The binder covers a surface of strands, loops and helix edges on its target, a colicin D immunity protein domain-containing protein from Amycolatopsis. Methionines, prolines and aromatic rings lie there among serine hydroxyls, charged side chains and exposed backbone.

Target sequence: MSGDFIVAPPGRVQPPQMLSWMPSRGLLLRVVEFIAGEVADDELSEELHQFTEGGYSYFSLSRYTSGQAEEIMAVVRESLLPAVAEWYPGDDETYDFVTELVDLVKQAQELELIK

Starting minibinder, 94 residues: GMALIVISIEYDKKGKLVDITLAVFHQREVKEYSFKTFEKLIKFLIKLIKLLHKQGFTIIAIVIKIARNDKGHLRIQINIFLYNPDEPDAPDNN

Predicted complex (target, then binder):
Amino acid sequence: MSGDFIVAPPGRVQPPQMLSWMPSRGLLLRVVEFIAGEVADDELSEELHQFTEGGYSYFSLSRYTSGQAEEIMAVVRESLLPAVAEWYPGDDETYDFVTELVDLVKQAQELELIK
Amino acid sequence: GMALIVISIEYDKKGKLVDITLAVFHQREVKEYSFKTFEKLIKFLIKLIKLLHKQGFTIIAIVIKIARNDKGHLRIQINIFLYNPDEPDAPDNN
Repeated sequence: MSGDFIVAPPGRVQPPQMLSWMPSRGLLLRVVEFIAGEVADDELSEELHQFTEGGYSYFSLSRYTSGQAEEIMAVVRESLLPAVAEWYPGDDETYDFVTELVDLVKQAQELELIK
Repeated sequence: GMALIVISIEYDKKGKLVDITLAVFHQREVKEYSFKTFEKLIKFLIKLIKLLHKQGFTIIAIVIKIARNDKGHLRIQINIFLYNPDEPDAPDNN
């Protein structure tokens, strides 16, 4: 069972495309649960827990305000990889796979600056 | 305004079909659907496209992405981009 972490919705990239990370569903939910515990905004944290409890497969930053999406992206950039190394010690393949999500978040930041 | 249909087809490492899903993104909402067969997917997709066309949407792009997930399962993702010039764009910021 697979999932998606959608970083940039359609129409924000030229040509139209979706910037998405395509993990297994288990890894998606682990990552979203971690983010839920890290964000300072309690309402955002509750919404992220509702995603993991609802068993959804398509997580998208487009569902959140710009401020909320930026808070999620900051956690991914700054906190996610150290946590992954702790969850899966010695598992370089999983660490490298999660690095793809971090790279997509950095790419989305750069595209916002091109406006 | 924009709508997006995302179709995801997943094969395990042995090439066996293990999942068929469709998600519809419209007005900051996401609706997810699962199918057991390609026939059921295609019947649903035709009805969905006809409904969106009746609402004023036209397909402006189809983008296919092929990747493997962290379990080595092959994923084929078909992204159908639709645009309705008569619908206001969803707000990006609050």

All structures and binding outcomes here are predicted, not measured. Each variant is built on and compared with the baseline, the best design so far. Residues belong to the binder unless marked as the target's.

The Glu10→Gln/Glu32→Arg variant is predicted to be a much weaker binder than the starting baseline. Glu32, on strand 3, lies against target Tyr56, Ser57 and Tyr58 and hydrogen-bonds to the backbone there. Arginine, which cannot accept such bonds, retains only packing with target Tyr58. On strand 1, Gln10 still bonds to target Ser2 but loses its backbone.

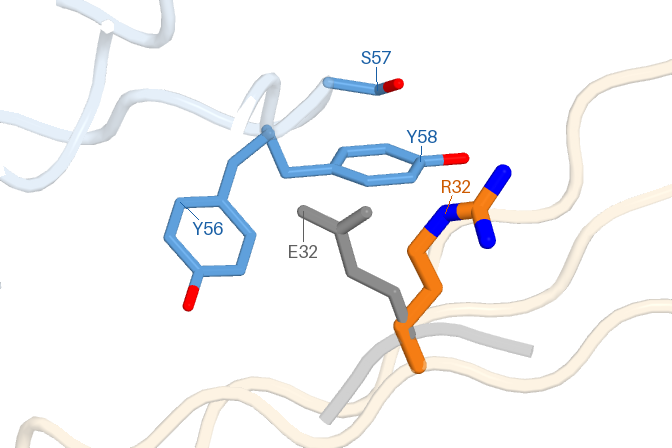
Glu32→Arg beside target Tyr56, Ser57 and Tyr58, with the old side chain gray, the new one orange and target residues blue. In every panel, a dashed line is a polar contact in that particular model; the text follows the consensus of the predictions, so the two can differ.

Judged against the baseline, Leu4→Val/Glu32→His confers essentially no change in predicted binding. Val4 preserves strand 1's contact with target Pro10. His32 gives up the same contacts as arginine did, suggesting that the previous decline owes more to arginine's charge or length, or to Gln10.

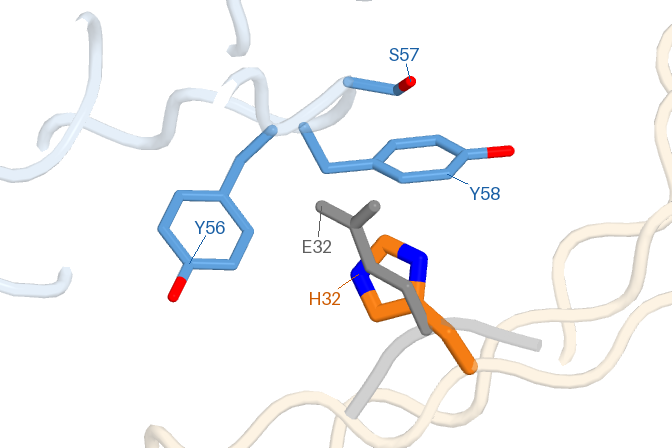
Glu32→His beside target Tyr56, Ser57 and Tyr58.

Predicted affinity following Arg28→Thr/Lys65→Tyr/Asp70→Glu increases, and this variant becomes the baseline. Loop residue Glu70, like aspartate, bonds to target Ser24 and rests against target Leu27 and Phe97. Tyr65 bonds to the target backbone at Met18 instead of Ser20, while Thr28 loses a bond to target Ser62. Ser8 gains bonds to target Asp4 and Tyr58, which may help, but no substitution can be credited alone.

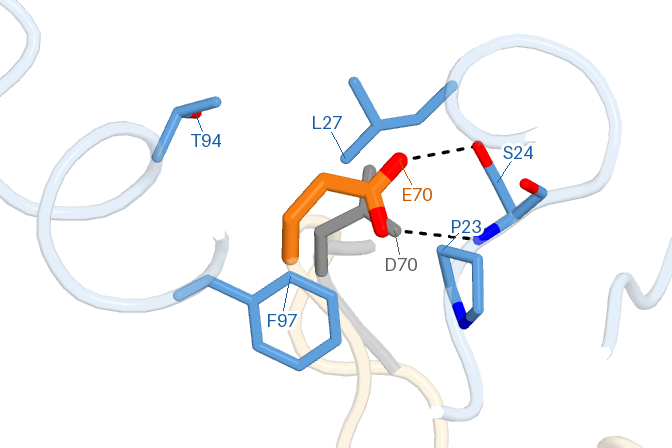
Asp70→Glu beside target Ser24, Leu27 and Phe97.

For the Thr21→Trp/Glu70→Asn/Lys71→Thr/Gln77→Arg variant, modelled affinity declines sharply. Gln77, on strand 5, links target Asp4 and Ser20 through an amide that can both donate and accept hydrogen bonds. Arginine forms a salt bridge with the aspartate but loses the serine. Bulky Trp21 forfeits threonine's bond to target Tyr58, and Ser8's bonds vanish, suggesting a disrupted polar network.

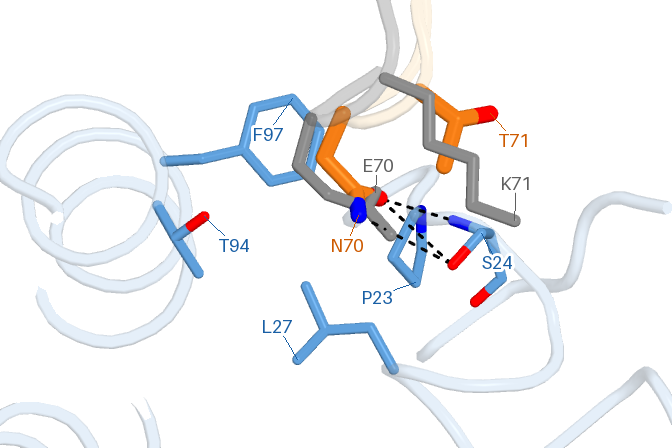
Glu70→Asn/Lys71→Thr beside target Ser24, Leu27 and Phe97.

The Leu22→Lys/Asn69→Met/Gln77→Thr/Asn93→His variant is expected to bind far more weakly than the baseline. Thr77 no longer bonds to target Asp4 or Ser20, probably because it is too short. Met69 shifts from target Pro23 to Ser24, and His93 rearranges the tail's contacts around target Thr65.

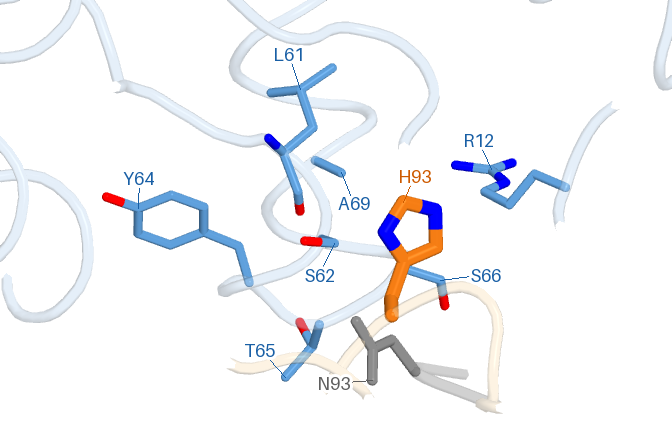
Asn93→His beside target Leu61, Ser62, Thr65 and Ser66.

Relative to the baseline, Leu22→Ile/Asn69→Ser/Arg75→Trp confers greatly diminished predicted binding. Arg75, on strand 5, normally pairs with target Asp4 and bonds to the target backbone at Gly3 and Pro23. Tryptophan cannot supply that charge, a plausible cause, although the variant cannot be placed reliably enough to inspect its contacts.

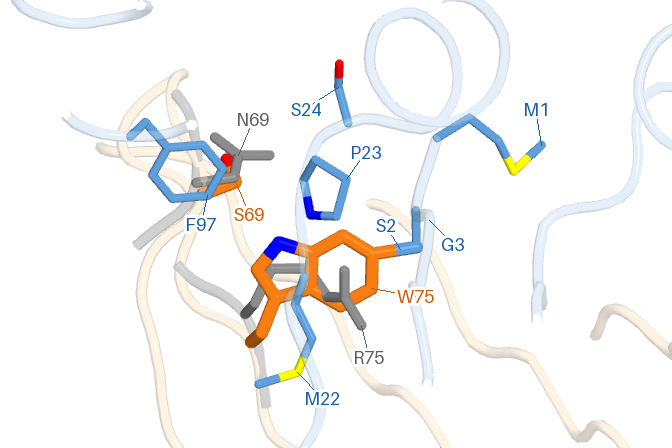
Arg75→Trp/Asn69→Ser beside target Ser2, Gly3, Met22 and Pro23.

Computed affinity following Thr21→Val/Thr58→Asn/Tyr65→Lys/Lys71→Asp is about maintained, and the baseline stands. Lys65, on strand 4, adds bonds to target Ser20, whereas Asp71 nearly loses touch with target Ser24. Val21 stays against target Tyr58, and Asn58 makes no lasting contact. Small gains and losses may cancel.

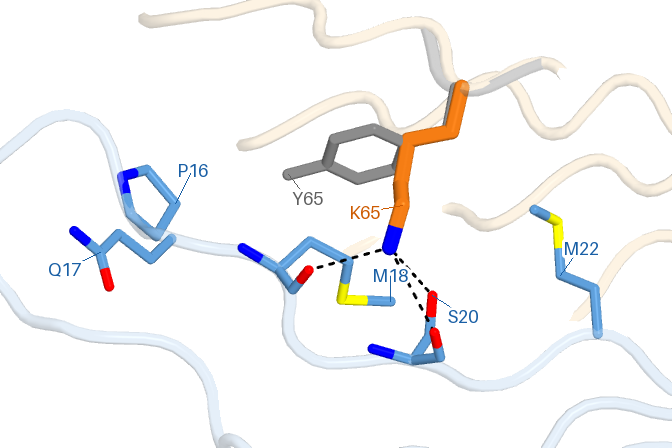
Tyr65→Lys beside target Met18, Ser20 and Met22.

For the Val30→Glu/Glu32→Ile/Gln77→Phe/Asn94→His variant, predicted affinity falls steeply. No dependable bound arrangement emerges. Hydrophobic side chains at 32 and 77 cannot reproduce the hydrogen bonds of glutamate and glutamine, but changing Val30, beside target Arg63, or Asn94, beside target Ser66, may also contribute.

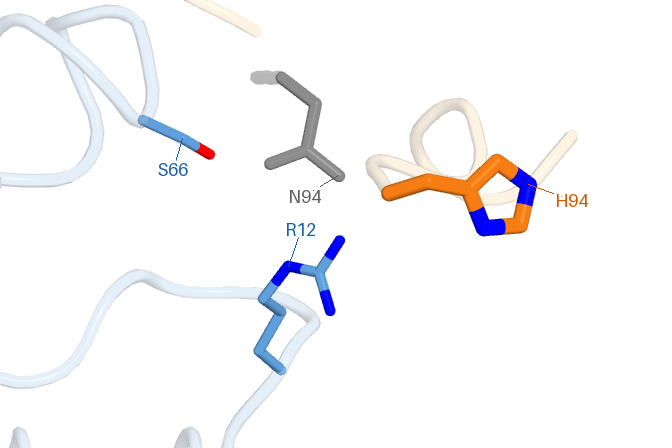
Asn94→His beside target Arg12 and Ser66, with the variant laid onto the earlier design's pose.

The Val6→Tyr/Glu10→Val/Asp19→Leu/Arg68→Leu variant is modelled as a weaker binder than the baseline. Glu10 and Asp19, on strands 1 and 2, both hydrogen-bond to target Ser2, which their nonpolar replacements merely graze. Tyr6 gains bonds to target Asp4 and Ser20 while Ser8 loses its own, so the larger ring may displace existing interactions.

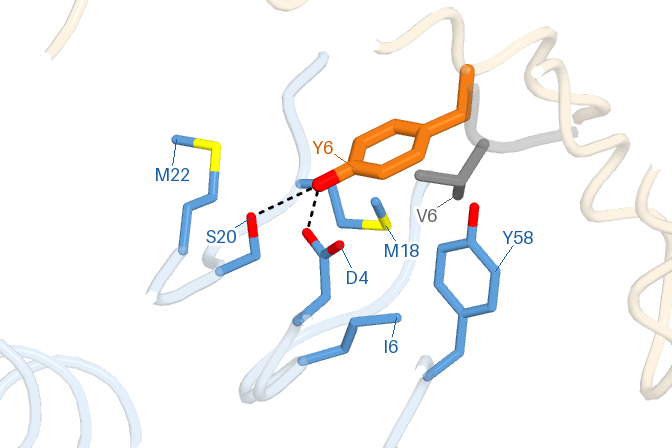
Val6→Tyr beside target Asp4, Met18, Ser20 and Tyr58.

Judged against the baseline, Thr28→Arg/Ala67→Gly confers improved predicted binding, and both substitutions are carried forward. The restored loop arginine reaches target Pro10, whereas threonine only brushes target Arg63. Position 67 scarcely meets target Met22 in either form. New packing by Met2, Leu4 and Phe81 around target Val13 and Gln14 suggests a subtle reseating.

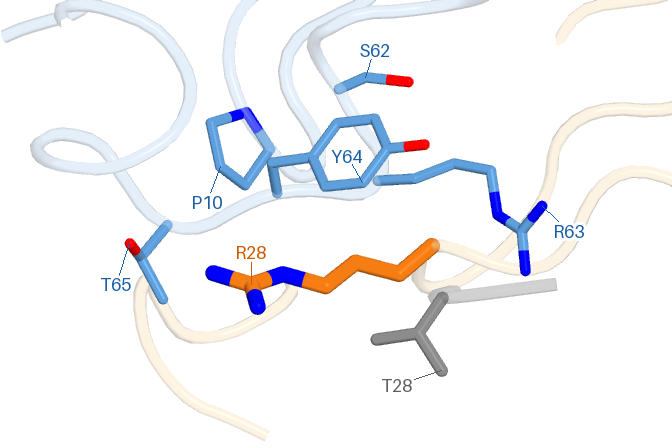
Thr28→Arg beside target Pro10, Ser62 and Arg63.

Modelled affinity following Met2→Ile/Glu70→Asp decreases from this new baseline. The shorter Asp70 keeps its bonds to target Ser24 but no longer presses against it. Ile2 loses methionine's contact with target Gln14, and nearby packing against target Val13 disappears. Either region could account for the decline.

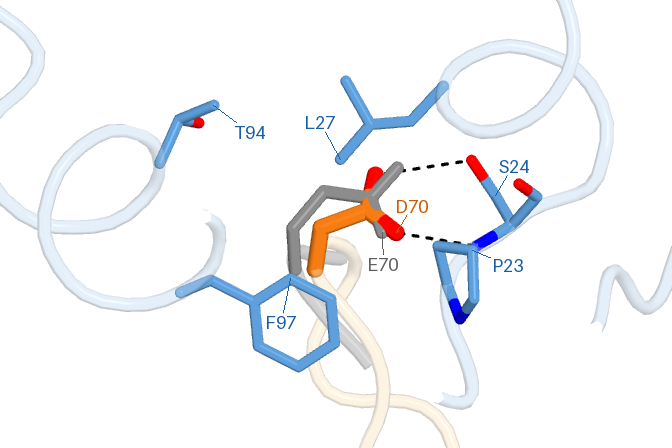
Glu70→Asp beside target Ser24, Leu27 and Phe97.

For the Leu4→Tyr/Glu10→His/Phe25→Asn variant, computed affinity declines. Phe25, on strand 2, covers target Ile6, Tyr58 and Ser60, while the smaller asparagine engages only the tyrosine, to which Ser8 and Thr21 lose their bonds. New bonds from Tyr4 to target Ser62 and from His10 to target Met1 apparently do not compensate.

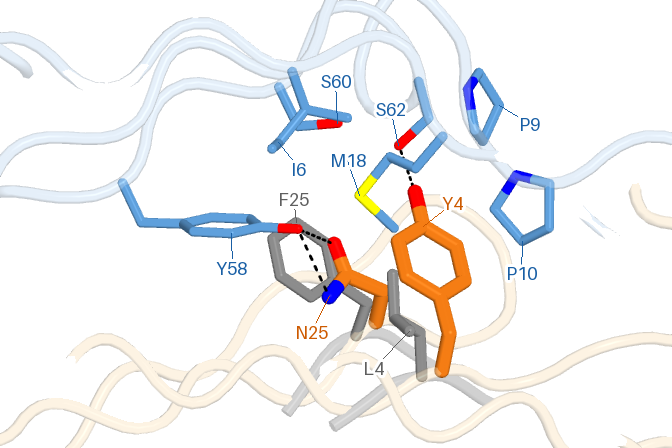
Phe25→Asn/Leu4→Tyr beside target Ile6, Pro10, Tyr58 and Ser62.

The Phe25→Glu/Ser34→Val/Tyr65→Lys/Lys71→Glu variant is predicted to be a stronger binder and becomes the baseline. Glu25 bonds to target Tyr58, Ser60 and Ser62, a cluster of hydroxyls well suited to a carboxylate. Lys65 again bonds to target Met18 and Ser20, while Val34 and Glu71 make little or no contact. Since Lys65 also appears in an earlier neutral variant, Glu25 is a plausible contributor, though it is not tested alone.

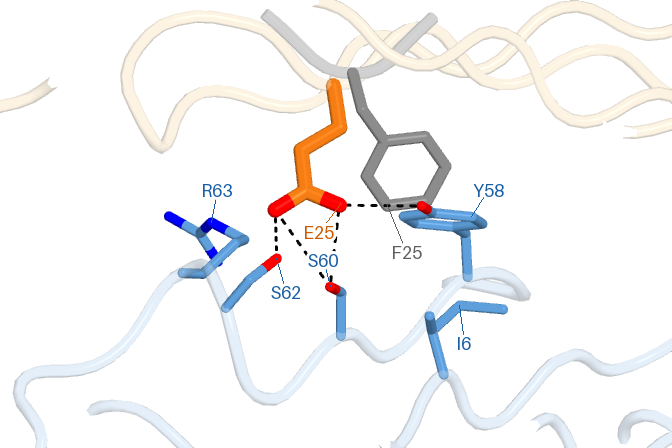
Phe25→Glu beside target Tyr58, Ser60 and Ser62.

Against this baseline, Arg68→Glu/Glu70→Lys/Arg75→Met confers much poorer predicted binding. Met75 loses the salt bridge to target Asp4 and the bond to target Gly3. Lys70 leaves target Ser24, Leu27 and Phe97 for target Asp91 and Thr94, where its new salt bridge seems an inadequate replacement.

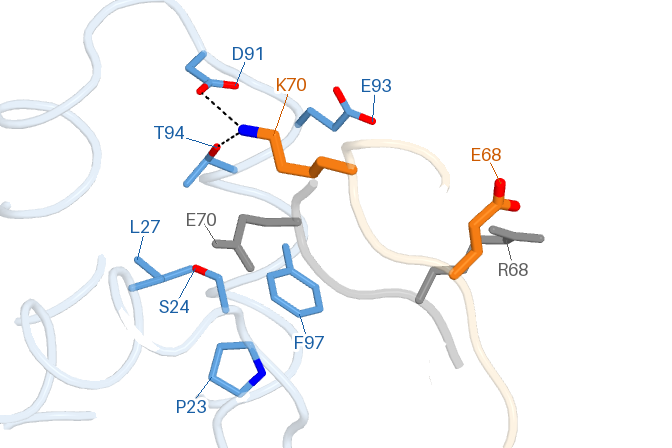
Glu70→Lys/Arg68→Glu beside target Ser24, Asp91, Thr94 and Phe97.

Expected affinity following Val6→Leu/Glu32→Ile/Glu70→Asp/Arg75→Val decreases greatly. Asp70 keeps glutamate's contacts and Leu6 still meets target Tyr58. The likelier causes are Val75, which cannot pair with target Asp4, and Ile32, which loses the bonds to the target backbone at Ser57 and Tyr58.

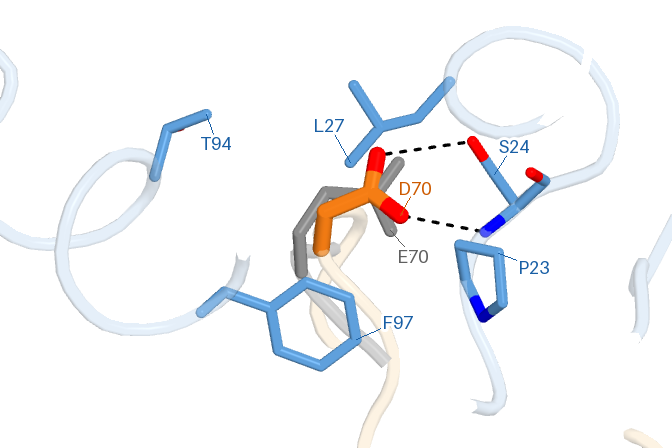
Glu70→Asp beside target Ser24, Leu27 and Phe97.

For the Arg68→Glu/Asn69→Leu/Asn93→Thr variant, modelled affinity drops sharply. Leu69, on strand 4, moves from target Pro23 to Ser2, and Asp19 loses its bonds to that serine, perhaps through crowding. Thr93 exchanges packing against target Thr65 for a backbone bond to target Ser66. Glu68 makes no lasting contact, although its reversed charge could matter.

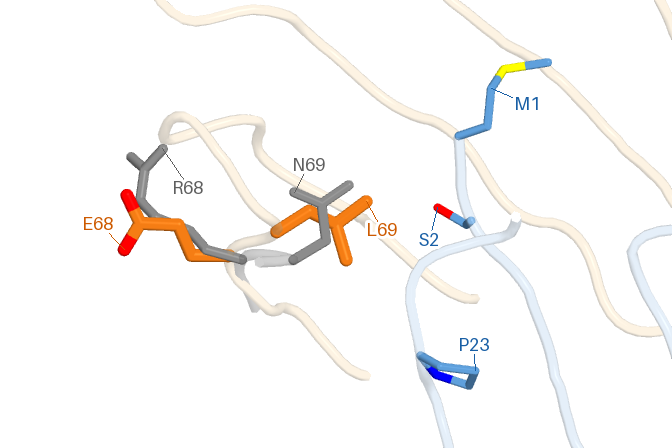
Asn69→Leu/Arg68→Glu beside target Met1, Ser2 and Pro23, with the old binder laid onto the new pose.

The Tyr11→Phe/Arg28→Gly/Glu70→Asp/Tyr83→Asp variant is predicted to bind much like the baseline and is not carried forward. Gly28 still bonds to target Arg63 through its own backbone, and Asp83 gains a salt bridge with target Arg12. Asp70 retains glutamate's contacts, so the shorter acid appears tolerable in this setting.

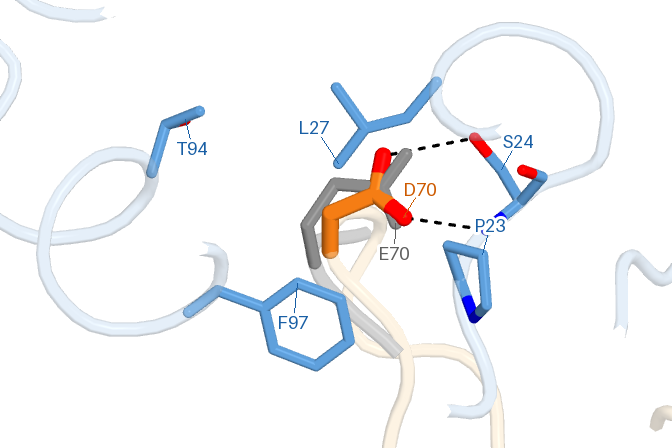
Glu70→Asp beside target Ser24, Leu27 and Phe97.

Judged against the baseline, Arg28→Tyr/Asn69→Arg confers diminished predicted binding. Tyr28 leaves target Arg63 for Ser62, losing the bond that even glycine preserves. Arg69 keeps target Pro23 and adds target Ser24, so its contacts reveal no obvious penalty.

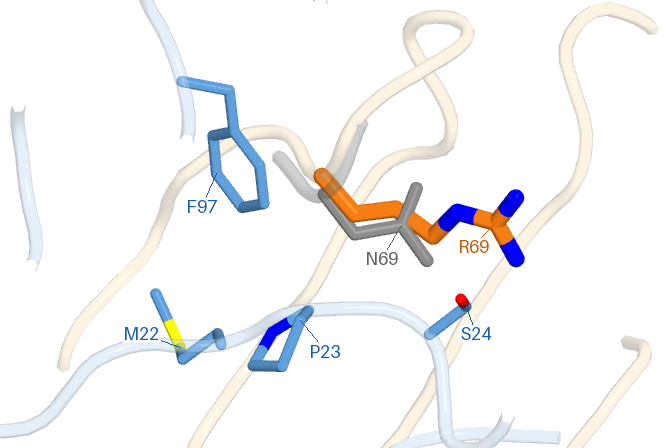
Asn69→Arg beside target Pro23 and Ser24.

The best design overall carries Phe25→Glu/Ser34→Val/Ala67→Gly/Asp70→Glu/Lys71→Glu relative to the start. It is predicted to bind far more strongly, with a confidently modelled interface.

Final sequence: GMALIVISIEYDKKGKLVDITLAVEHQREVKEYVFKTFEKLIKFLIKLIKLLHKQGFTIIAIVIKIGRNEEGHLRIQINIFLYNPDEPDAPDNN

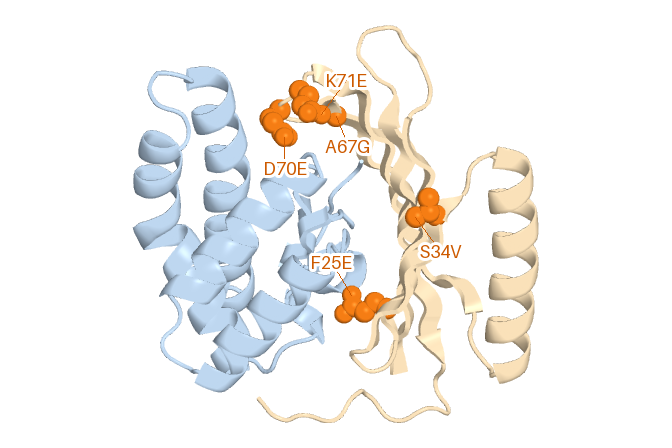
The whole final complex, with the target pale blue, the binder pale orange and side chains that differ from the start as orange spheres.

The predictions favor a binder that satisfies this target's polar groups. Arg75 supplies a positive charge for target Asp4, and Gln77 an amide linking target Asp4 and Ser20. Every variant replacing either fares much worse, though always alongside other substitutions. Acids suit position 25, facing the target's hydroxyl cluster, positions 10 and 19, at target Ser2, and position 70, at target Ser24, where glutamate is the safer choice. Asn69 is best retained, while position 32 accepts glutamate or histidine and position 65 lysine or tyrosine. Small nonpolar residues at 6, 23 and 30 surround target Tyr58, and Phe81 covers target Pro9 and Pro10.

The predictions disfavor combinations that put hydrophobic side chains in place of the hydrogen-bonding residues at 10, 19, 32, 75 or 77, or that reverse the charge at 32, 68 or 70, even when new contacts form elsewhere.